Nanobody variants against a fungal yippee-like protein

The target, protein yippee-like from Fungi: MGFTYRAYLDEEAKRCKIYACSKCNSHLSTFDYLISKDFHGVHGKAYLFENVVNIVVSHESEVREMTTGKHLIRYISCSGCDEELGWKYIKAYERDQKYKEGKFILEKCGLEQIVSVARDRILK

The starting nanobody binder, numbered sequentially along its chain: QLQLVESGGGLVQAGGSMRLSCAASGSLPLYRDGWHRQAPGKQRELVAAIFQGSPEYDDSVKGRFTISRDNTKNTVYLQMNSLKVEDTAVYYCARKDFLRSGKTYWGQGTQVTVSS

Backbone model:
Amino acid sequence: MGFTYRAYLDEEAKRCKIYACSKCNSHLSTFDYLISKDFHGVHGKAYLFENVVNIVVSHESEVREMTTGKHLIRYISCSGCDEELGWKYIKAYERDQKYKEGKFILEKCGLEQIVSVARDRILK
Amino acid sequence: QLQLVESGGGLVQAGGSMRLSCAASGSLPLYRDGWHRQAPGKQRELVAAIFQGSPEYDDSVKGRFTISRDNTKNTVYLQMNSLKVEDTAVYYCARKDFLRSGKTYWGQGTQVTVSS
Repeated sequence: MGFTYRAYLDEEAKRCKIYACSKCNSHLSTFDYLISKDFHGVHGKAYLFENVVNIVVSHESEVREMTTGKHLIRYISCSGCDEELGWKYIKAYERDQKYKEGKFILEKCGLEQIVSVARDRILK
Repeated sequence: QLQLVESGGGLVQAGGSMRLSCAASGSLPLYRDGWHRQAPGKQRELVAAIFQGSPEYDDSVKGRFTISRDNTKNTVYLQMNSLKVEDTAVYYCARKDFLRSGKTYWGQGTQVTVSS
């Protein structure tokens, strides 16, 4: 459930930047998981993350030709609102691209940045 | 075995500048370098990271801190300008292995104290 994990992210990171779904504000990842902003998705700029939560990974894989070679990917969507978010790298066919395997692309257009509140606030 | 050694910390007045260094011994095929800080009683937080020449910053330090890397010396730097009392913390460099182990290697930390 996206909102349960949302509260957990706030508690683990007393002061951190959270990346959330721009449509429904489900928490998706954090600055600590951000690897690079120098990626491109279908709809413009994209960010590479080590870990992403509150998503659904497509059962279908797709091979895409990228400037860095062929990659096998699975598209990902927001579990809270079904918004298309990006993809998960399943396989990189070039040896120098293998670091992407198991990592996630979130397209910038689907993201909103949220600054977390201090841990000591009282939850309602 | 990868080892990280921080240096360059110390006492500085607010508004001042300081440069931290993190010398690495050993090699990893693919990694991200980062600087984290931990103030007393608080959790460690990532403030800057660099992967393949691309830096990223926490909003609290953006525009004031600059992370850079000298590949010939296997050393990562954090240039800290316009320092604030709130920047007082132990600063740790970290290197995360993206290819083999997924492990984060940590330095022992260096104290930065910003006095008013």

All structures were computer models, and all effects on binding were predicted from them, not measured.

1. The first variant put arginine in place of the binder's Tyr57, which grazed target Lys17 and Phe31 from CDR2, and tyrosine in place of Phe98, which rested on target Ile35 from CDR3. It scored about level with the start, which remained the running best. Arg57 made little contact, while Tyr98 added packing against target Tyr99 and Lys103 and a hydrogen bond to Glu50. These extra contacts brought no evident net benefit.

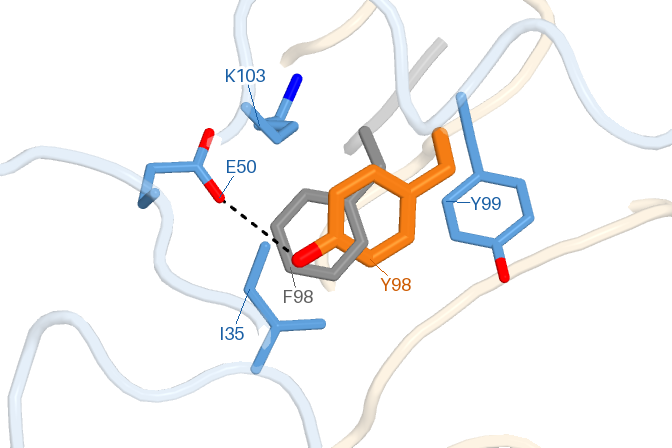
Tyrosine (orange) in place of binder Phe98 (gray), with target Ile35, Glu50, Tyr99 and Lys103 in blue. Throughout, dashed lines are the polar contacts of just the one model drawn; the description keeps to bonds found in a majority of the models.

2. In CDR3, arginine went in place of Phe98, the partner of target Ile35, and isoleucine in place of Leu99, which brushed target Tyr99. The pair was predicted to bind far worse. Neither new residue could be placed reliably, though losing hydrophobic cover over Ile35 was a plausible cost.

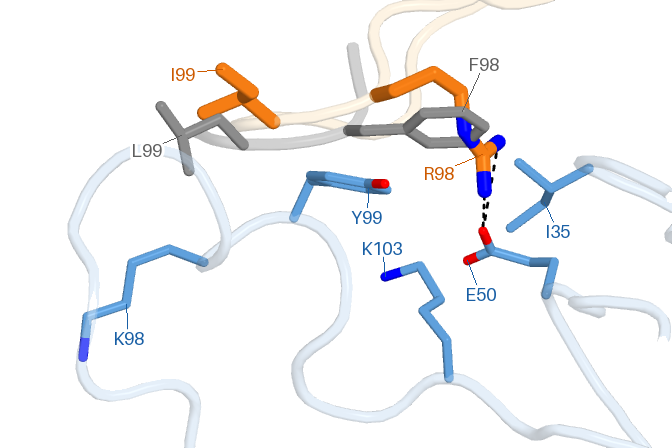
Arginine and isoleucine in place of binder Phe98 and Leu99, near target Ile35, Glu50 and Tyr99.

3. Serine was tried in place of Arg32, a CDR1 residue that hydrogen-bonded to the backbone of target Asp32 and Leu34. This variant scored below the running best. Its modelled geometry was uncertain, but serine was probably too short to reach that backbone.

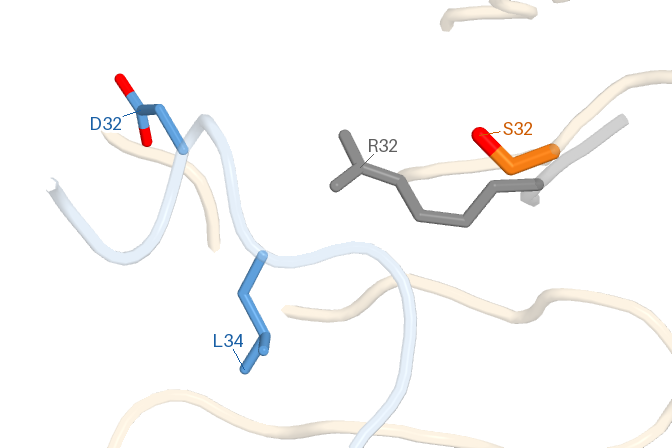
Serine in place of binder Arg32, with target Asp32 and Leu34.

4. Two CDR2 mutations came together, leucine in place of Glu56 and arginine in place of the peripheral Tyr57. Glu56 had lain against target Phe31, Leu34 and Lys37, forming a salt bridge with the lysine. The prediction hardly moved, and neither mutation was kept. Leu56 retained the two hydrophobic neighbours but lost Lys37, while binder Asp58 gained a salt bridge to target Lys17. The original bridge may have been dispensable, or its loss offset.

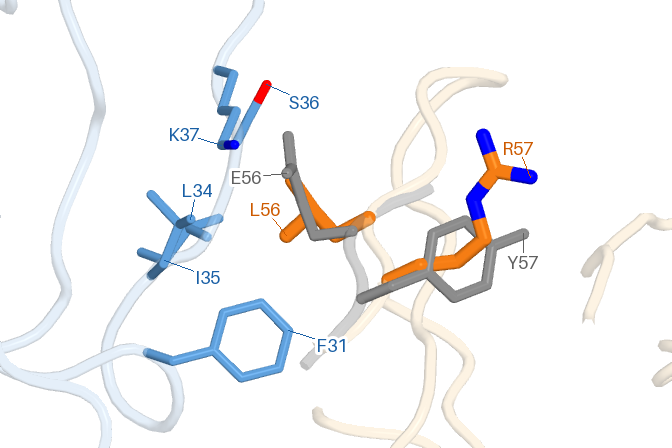
Leucine and arginine in place of binder Glu56 and Tyr57, near target Phe31, Leu34 and Lys37.

5. Phenylalanine went in place of Leu30, which leaned on target Tyr99 from CDR1. The variant came out ahead in the prediction and became the running best. Phe30 touched both Asp96 and Tyr99 of the target, suggesting that a broad ring covered this helical patch more fully than leucine had.

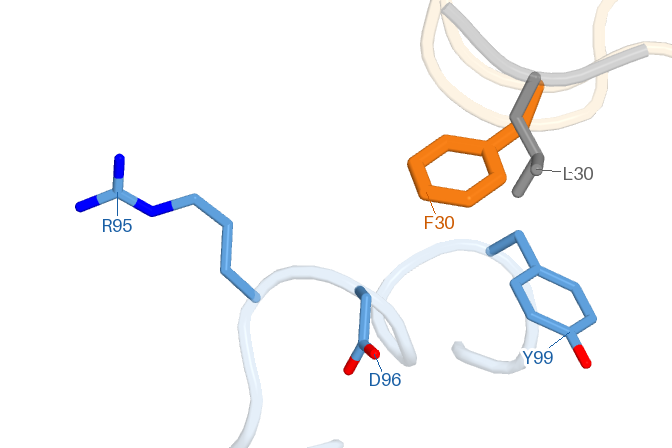
Phenylalanine in place of binder Leu30, with target Arg95, Asp96 and Tyr99.

6. Histidine in place of Phe30 changed the ring facing target Asp96 and Tyr99, and aspartate in place of Lys96 changed a CDR3 residue salt-bridged to target Glu50. Together they scored far below the running best. No dependable structure emerged. Aspartate might have repelled Glu50, and the more polar histidine might have packed less well, but their effects could not be separated.

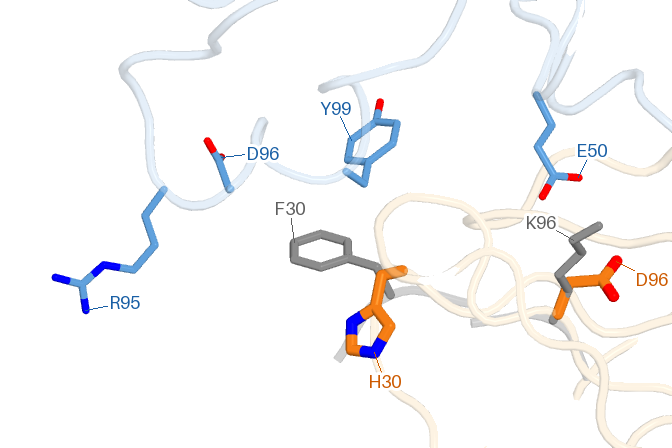
Histidine and aspartate in place of binder Phe30 and Lys96, laid onto the earlier pose beside target Glu50, Asp96 and Tyr99.

7. The next variant carried lysine in place of Arg32, the binder's link to the backbone of target Asp32 and Leu34. It was predicted to bind worse. Lys32 made both hydrogen bonds too, so the contacts did not explain the difference.

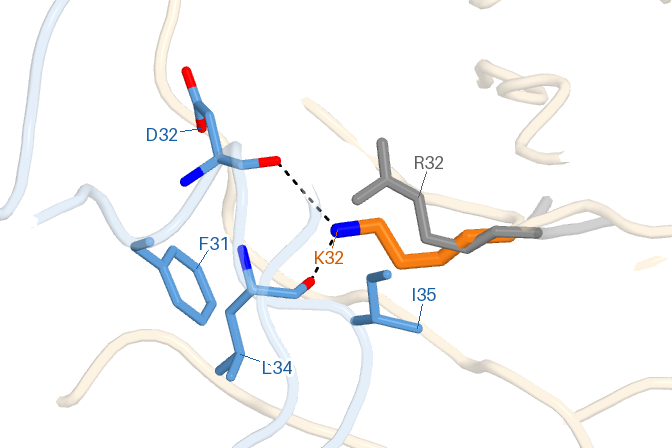
Lysine in place of binder Arg32, with target Phe31, Asp32, Leu34 and Ile35.

8. Aspartate in place of the binder's Glu56, which spanned target Phe31, Leu34 and Lys37, was combined with arginine in place of the lightly engaged Tyr57. The combination came out behind in the prediction. Asp56 touched only Lys37, without a salt bridge, and Arg57 stayed at the margin. Since Arg57 had appeared in two neutral variants, the shorter acid seemed the likelier cause.

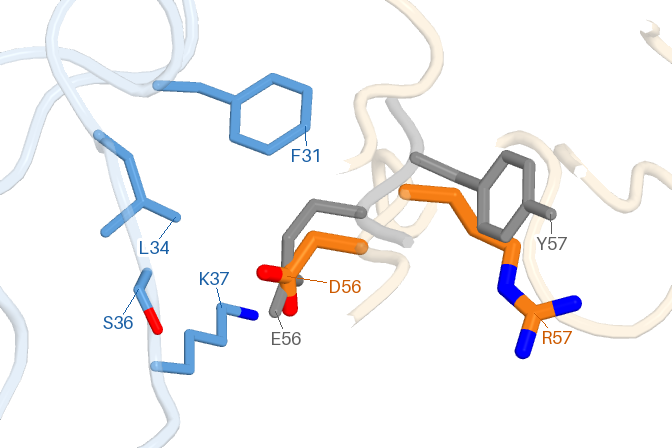
Aspartate and arginine in place of binder Glu56 and Tyr57, near target Phe31, Leu34 and Lys37.

9. In CDR2, tyrosine went in place of Phe51, whose ring sat against target Ile35 and Tyr99. Predicted binding was far worse. The model gave no trustworthy placement, but the added hydroxyl may have been crowded, or buried without a hydrogen-bond partner.

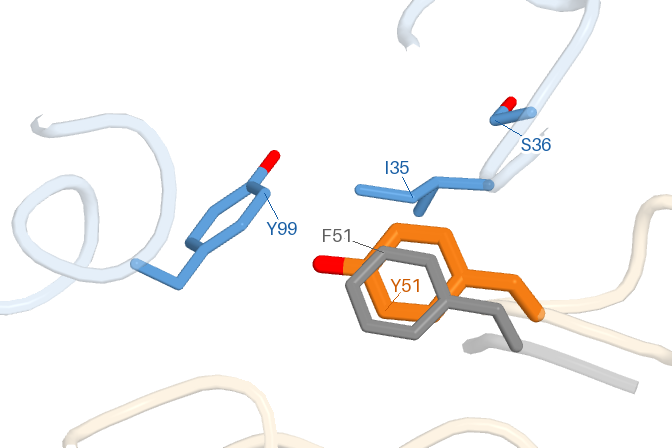
Tyrosine in place of binder Phe51, with target Ile35, Ser36 and Tyr99.

10. Serine went in place of Asp58, a CDR2 residue that in the running best touched target Phe31 and formed a salt bridge with Arg15. The mutation was predicted to destabilize the complex. Ser58 still met Phe31 but had no charge to pair with Arg15, which probably accounted for the decline. The binder's framework Gln43 also lost contact with target Lys14.

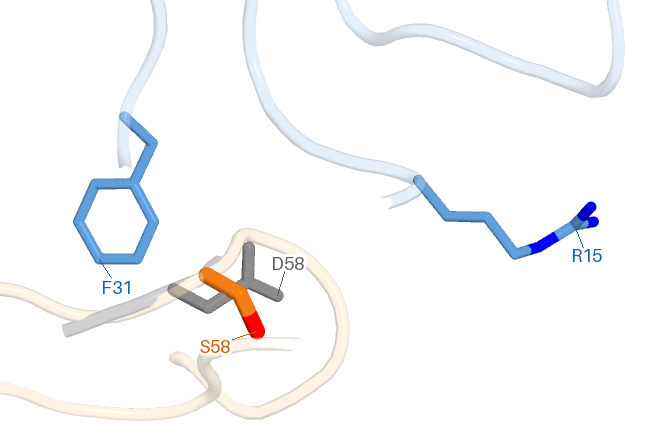
Serine in place of binder Asp58, with target Arg15 and Phe31.

11. Asparagine was put in place of the binder's Glu56, which contacted target Phe31 and Leu34 and paired with the charge of Lys37. This variant scored above the running best and replaced it. Asn56 touched the same three residues without the salt bridge. A neutral amide was perhaps easier than an acid to withdraw from water beside two hydrophobic side chains.

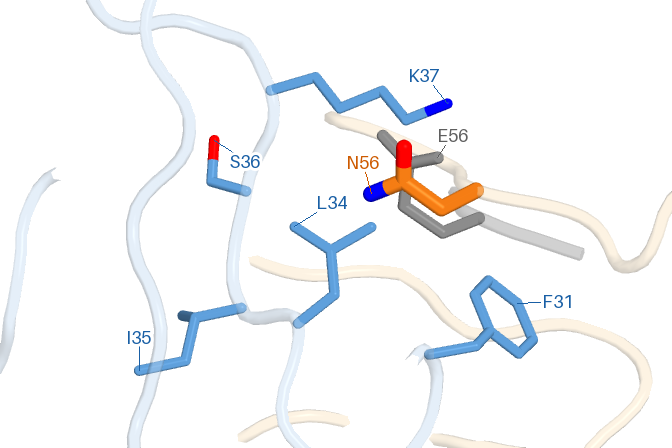
Asparagine in place of binder Glu56, with target Phe31, Leu34 and Lys37.

12. The binder next received lysine in place of Arg32 and leucine in place of Phe98. Arg32 had bonded to the backbone of target Asp32 and Leu34, while Phe98 had covered target Ile35 and made a backbone hydrogen bond to Lys103. The variant came out far ahead in the prediction, and both mutations were carried forward. The old contacts survived, and target Glu50 gained a salt bridge from Lys32 and packing from Leu98. Binder Asp58 also regained its bridge to target Arg15. Lysine alone had scored below arginine in an earlier background, so the smaller leucine may have helped it reach Glu50, although leucine was never tested alone.

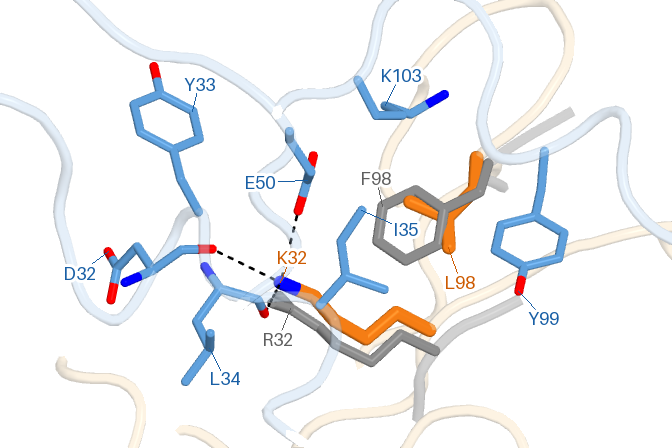
Lysine and leucine in place of binder Arg32 and Phe98, near target Asp32, Leu34, Ile35, Glu50 and Lys103.

13. Aspartate went in place of the binder's Asn56, which now lay against target Leu34 and Lys37. The result scored far below the running best. Asp56 kept those neighbours, added target Phe31 and formed a salt bridge with Lys37, so the contacts alone gave no explanation. The cost of partly burying a charge may have outweighed the bridge.

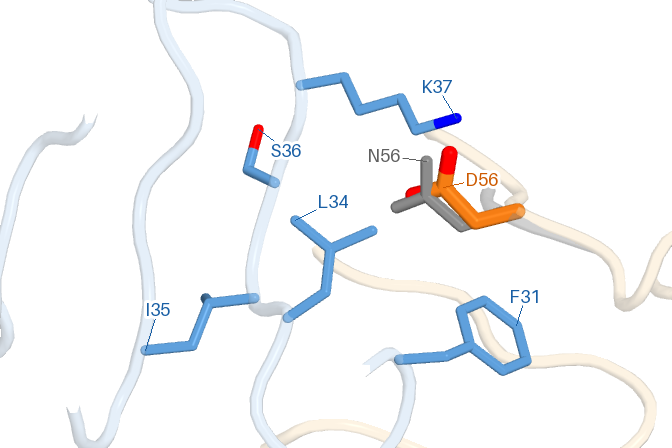
Aspartate in place of binder Asn56, with target Phe31, Leu34 and Lys37.

14. Leucine was tried in place of the binder's Tyr57, which only skimmed target Phe31. Predicted binding was essentially unchanged, and tyrosine stayed. Leu57 was similarly detached, although binder Asp58 picked up contact with Phe31. Position 57 appeared to contribute little.

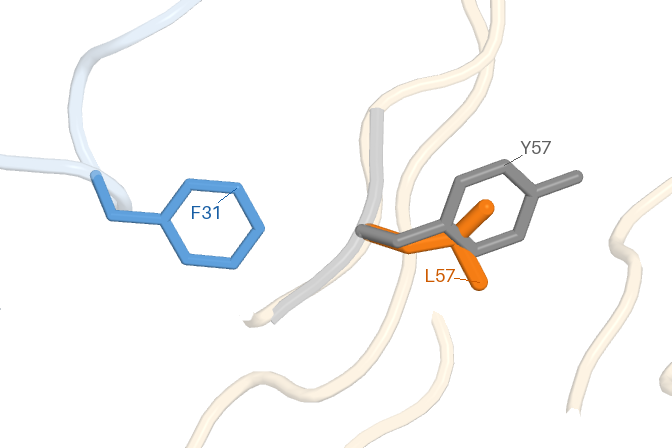
Leucine in place of binder Tyr57, with target Phe31.

15. Leucine in place of the binder's Phe30, which covered target Asp96 and Tyr99, was paired with arginine in place of Leu98, which met target Ile35, Glu50 and Lys103. This variant fell far behind in the prediction. Leu30 lost Asp96, and Arg98 bridged to Glu50 but brought its positive charge near Lys103. The binder shifted: its Gln52 gained a hydrogen bond to target Tyr99, but its Lys32 lost the bonds to target Asp32 and Glu50, and its Lys96 no longer packed against Glu50. Crowded positive charges and reduced packing probably both contributed.

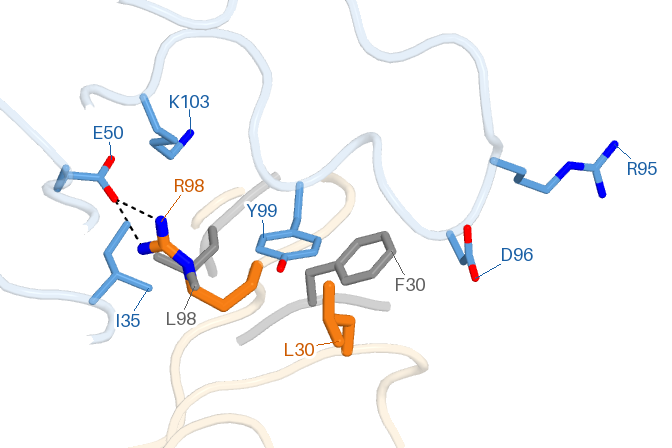
Leucine and arginine in place of binder Phe30 and Leu98, near target Ile35, Glu50, Asp96, Tyr99 and Lys103.

16. Methionine went in place of Ser54, which hydrogen-bonded to target Ser36 and Asp38 from CDR2, and proline in place of Leu99, which rested on target Lys98 from CDR3. The pair was predicted to bind worse. Met54 touched Asp38 without either hydrogen bond, Pro99 merely grazed target Lys103, and binder Asp58 lost its bridge to target Arg15. Any of these losses could have mattered.

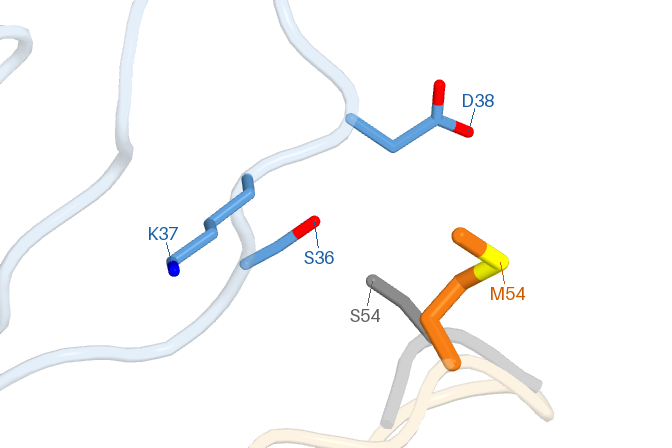
Methionine in place of binder Ser54, with target Ser36, Lys37 and Asp38.

The best design overall was variant 12, carrying Phe30, Lys32, Asn56 and Leu98. It was predicted to bind far better than the start, and its interface was modelled with confidence.

Its sequence: QLQLVESGGGLVQAGGSMRLSCAASGSLPFYKDGWHRQAPGKQRELVAAIFQGSPNYDDSVKGRFTISRDNTKNTVYLQMNSLKVEDTAVYYCARKDLLRSGKTYWGQGTQVTVSS

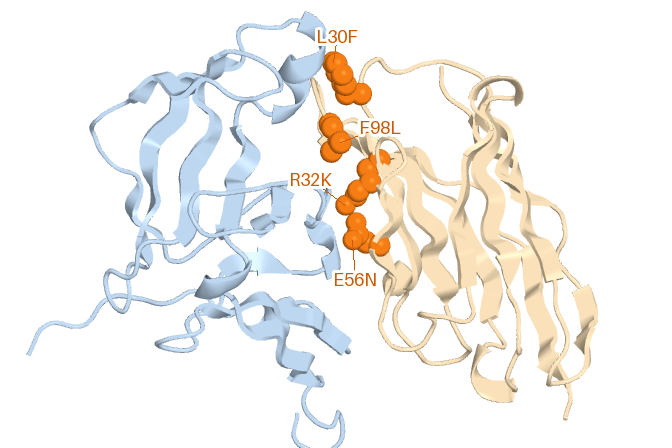
The whole final complex, with the target pale blue, the binder pale orange and the side chains that differ from the start as orange spheres.

Against this target, the predictions favored three hydrophobic anchors on the binder: Phe30 over target Asp96 and Tyr99, Phe51 against target Ile35 and Tyr99, and Leu98 beside target Ile35 and Glu50. Binder position 32 needed a long hydrogen-bond donor to reach the target backbone, with lysine preferred only in the design that also held Leu98 and Asn56. There it joined binder Lys96 in pairing with target Glu50.

In CDR2, the favored side chains were a neutral amide at 56 beside target Leu34 and Lys37, an acid at 58 facing target Arg15, and probably a small hydroxyl at 54 for target Ser36 and Asp38. Position 57 tolerated change. Framework Gln43, Glu45 and Leu46 also met the target but were never varied.

The predictions argued against serine at binder positions 32 and 58, tyrosine at 51 and aspartate at 56, even when that aspartate made a salt bridge. Arginine at 98, histidine at 30, aspartate at 96, methionine at 54 and proline or isoleucine at 99 also appeared in lower-scoring variants, though always alongside a second mutation.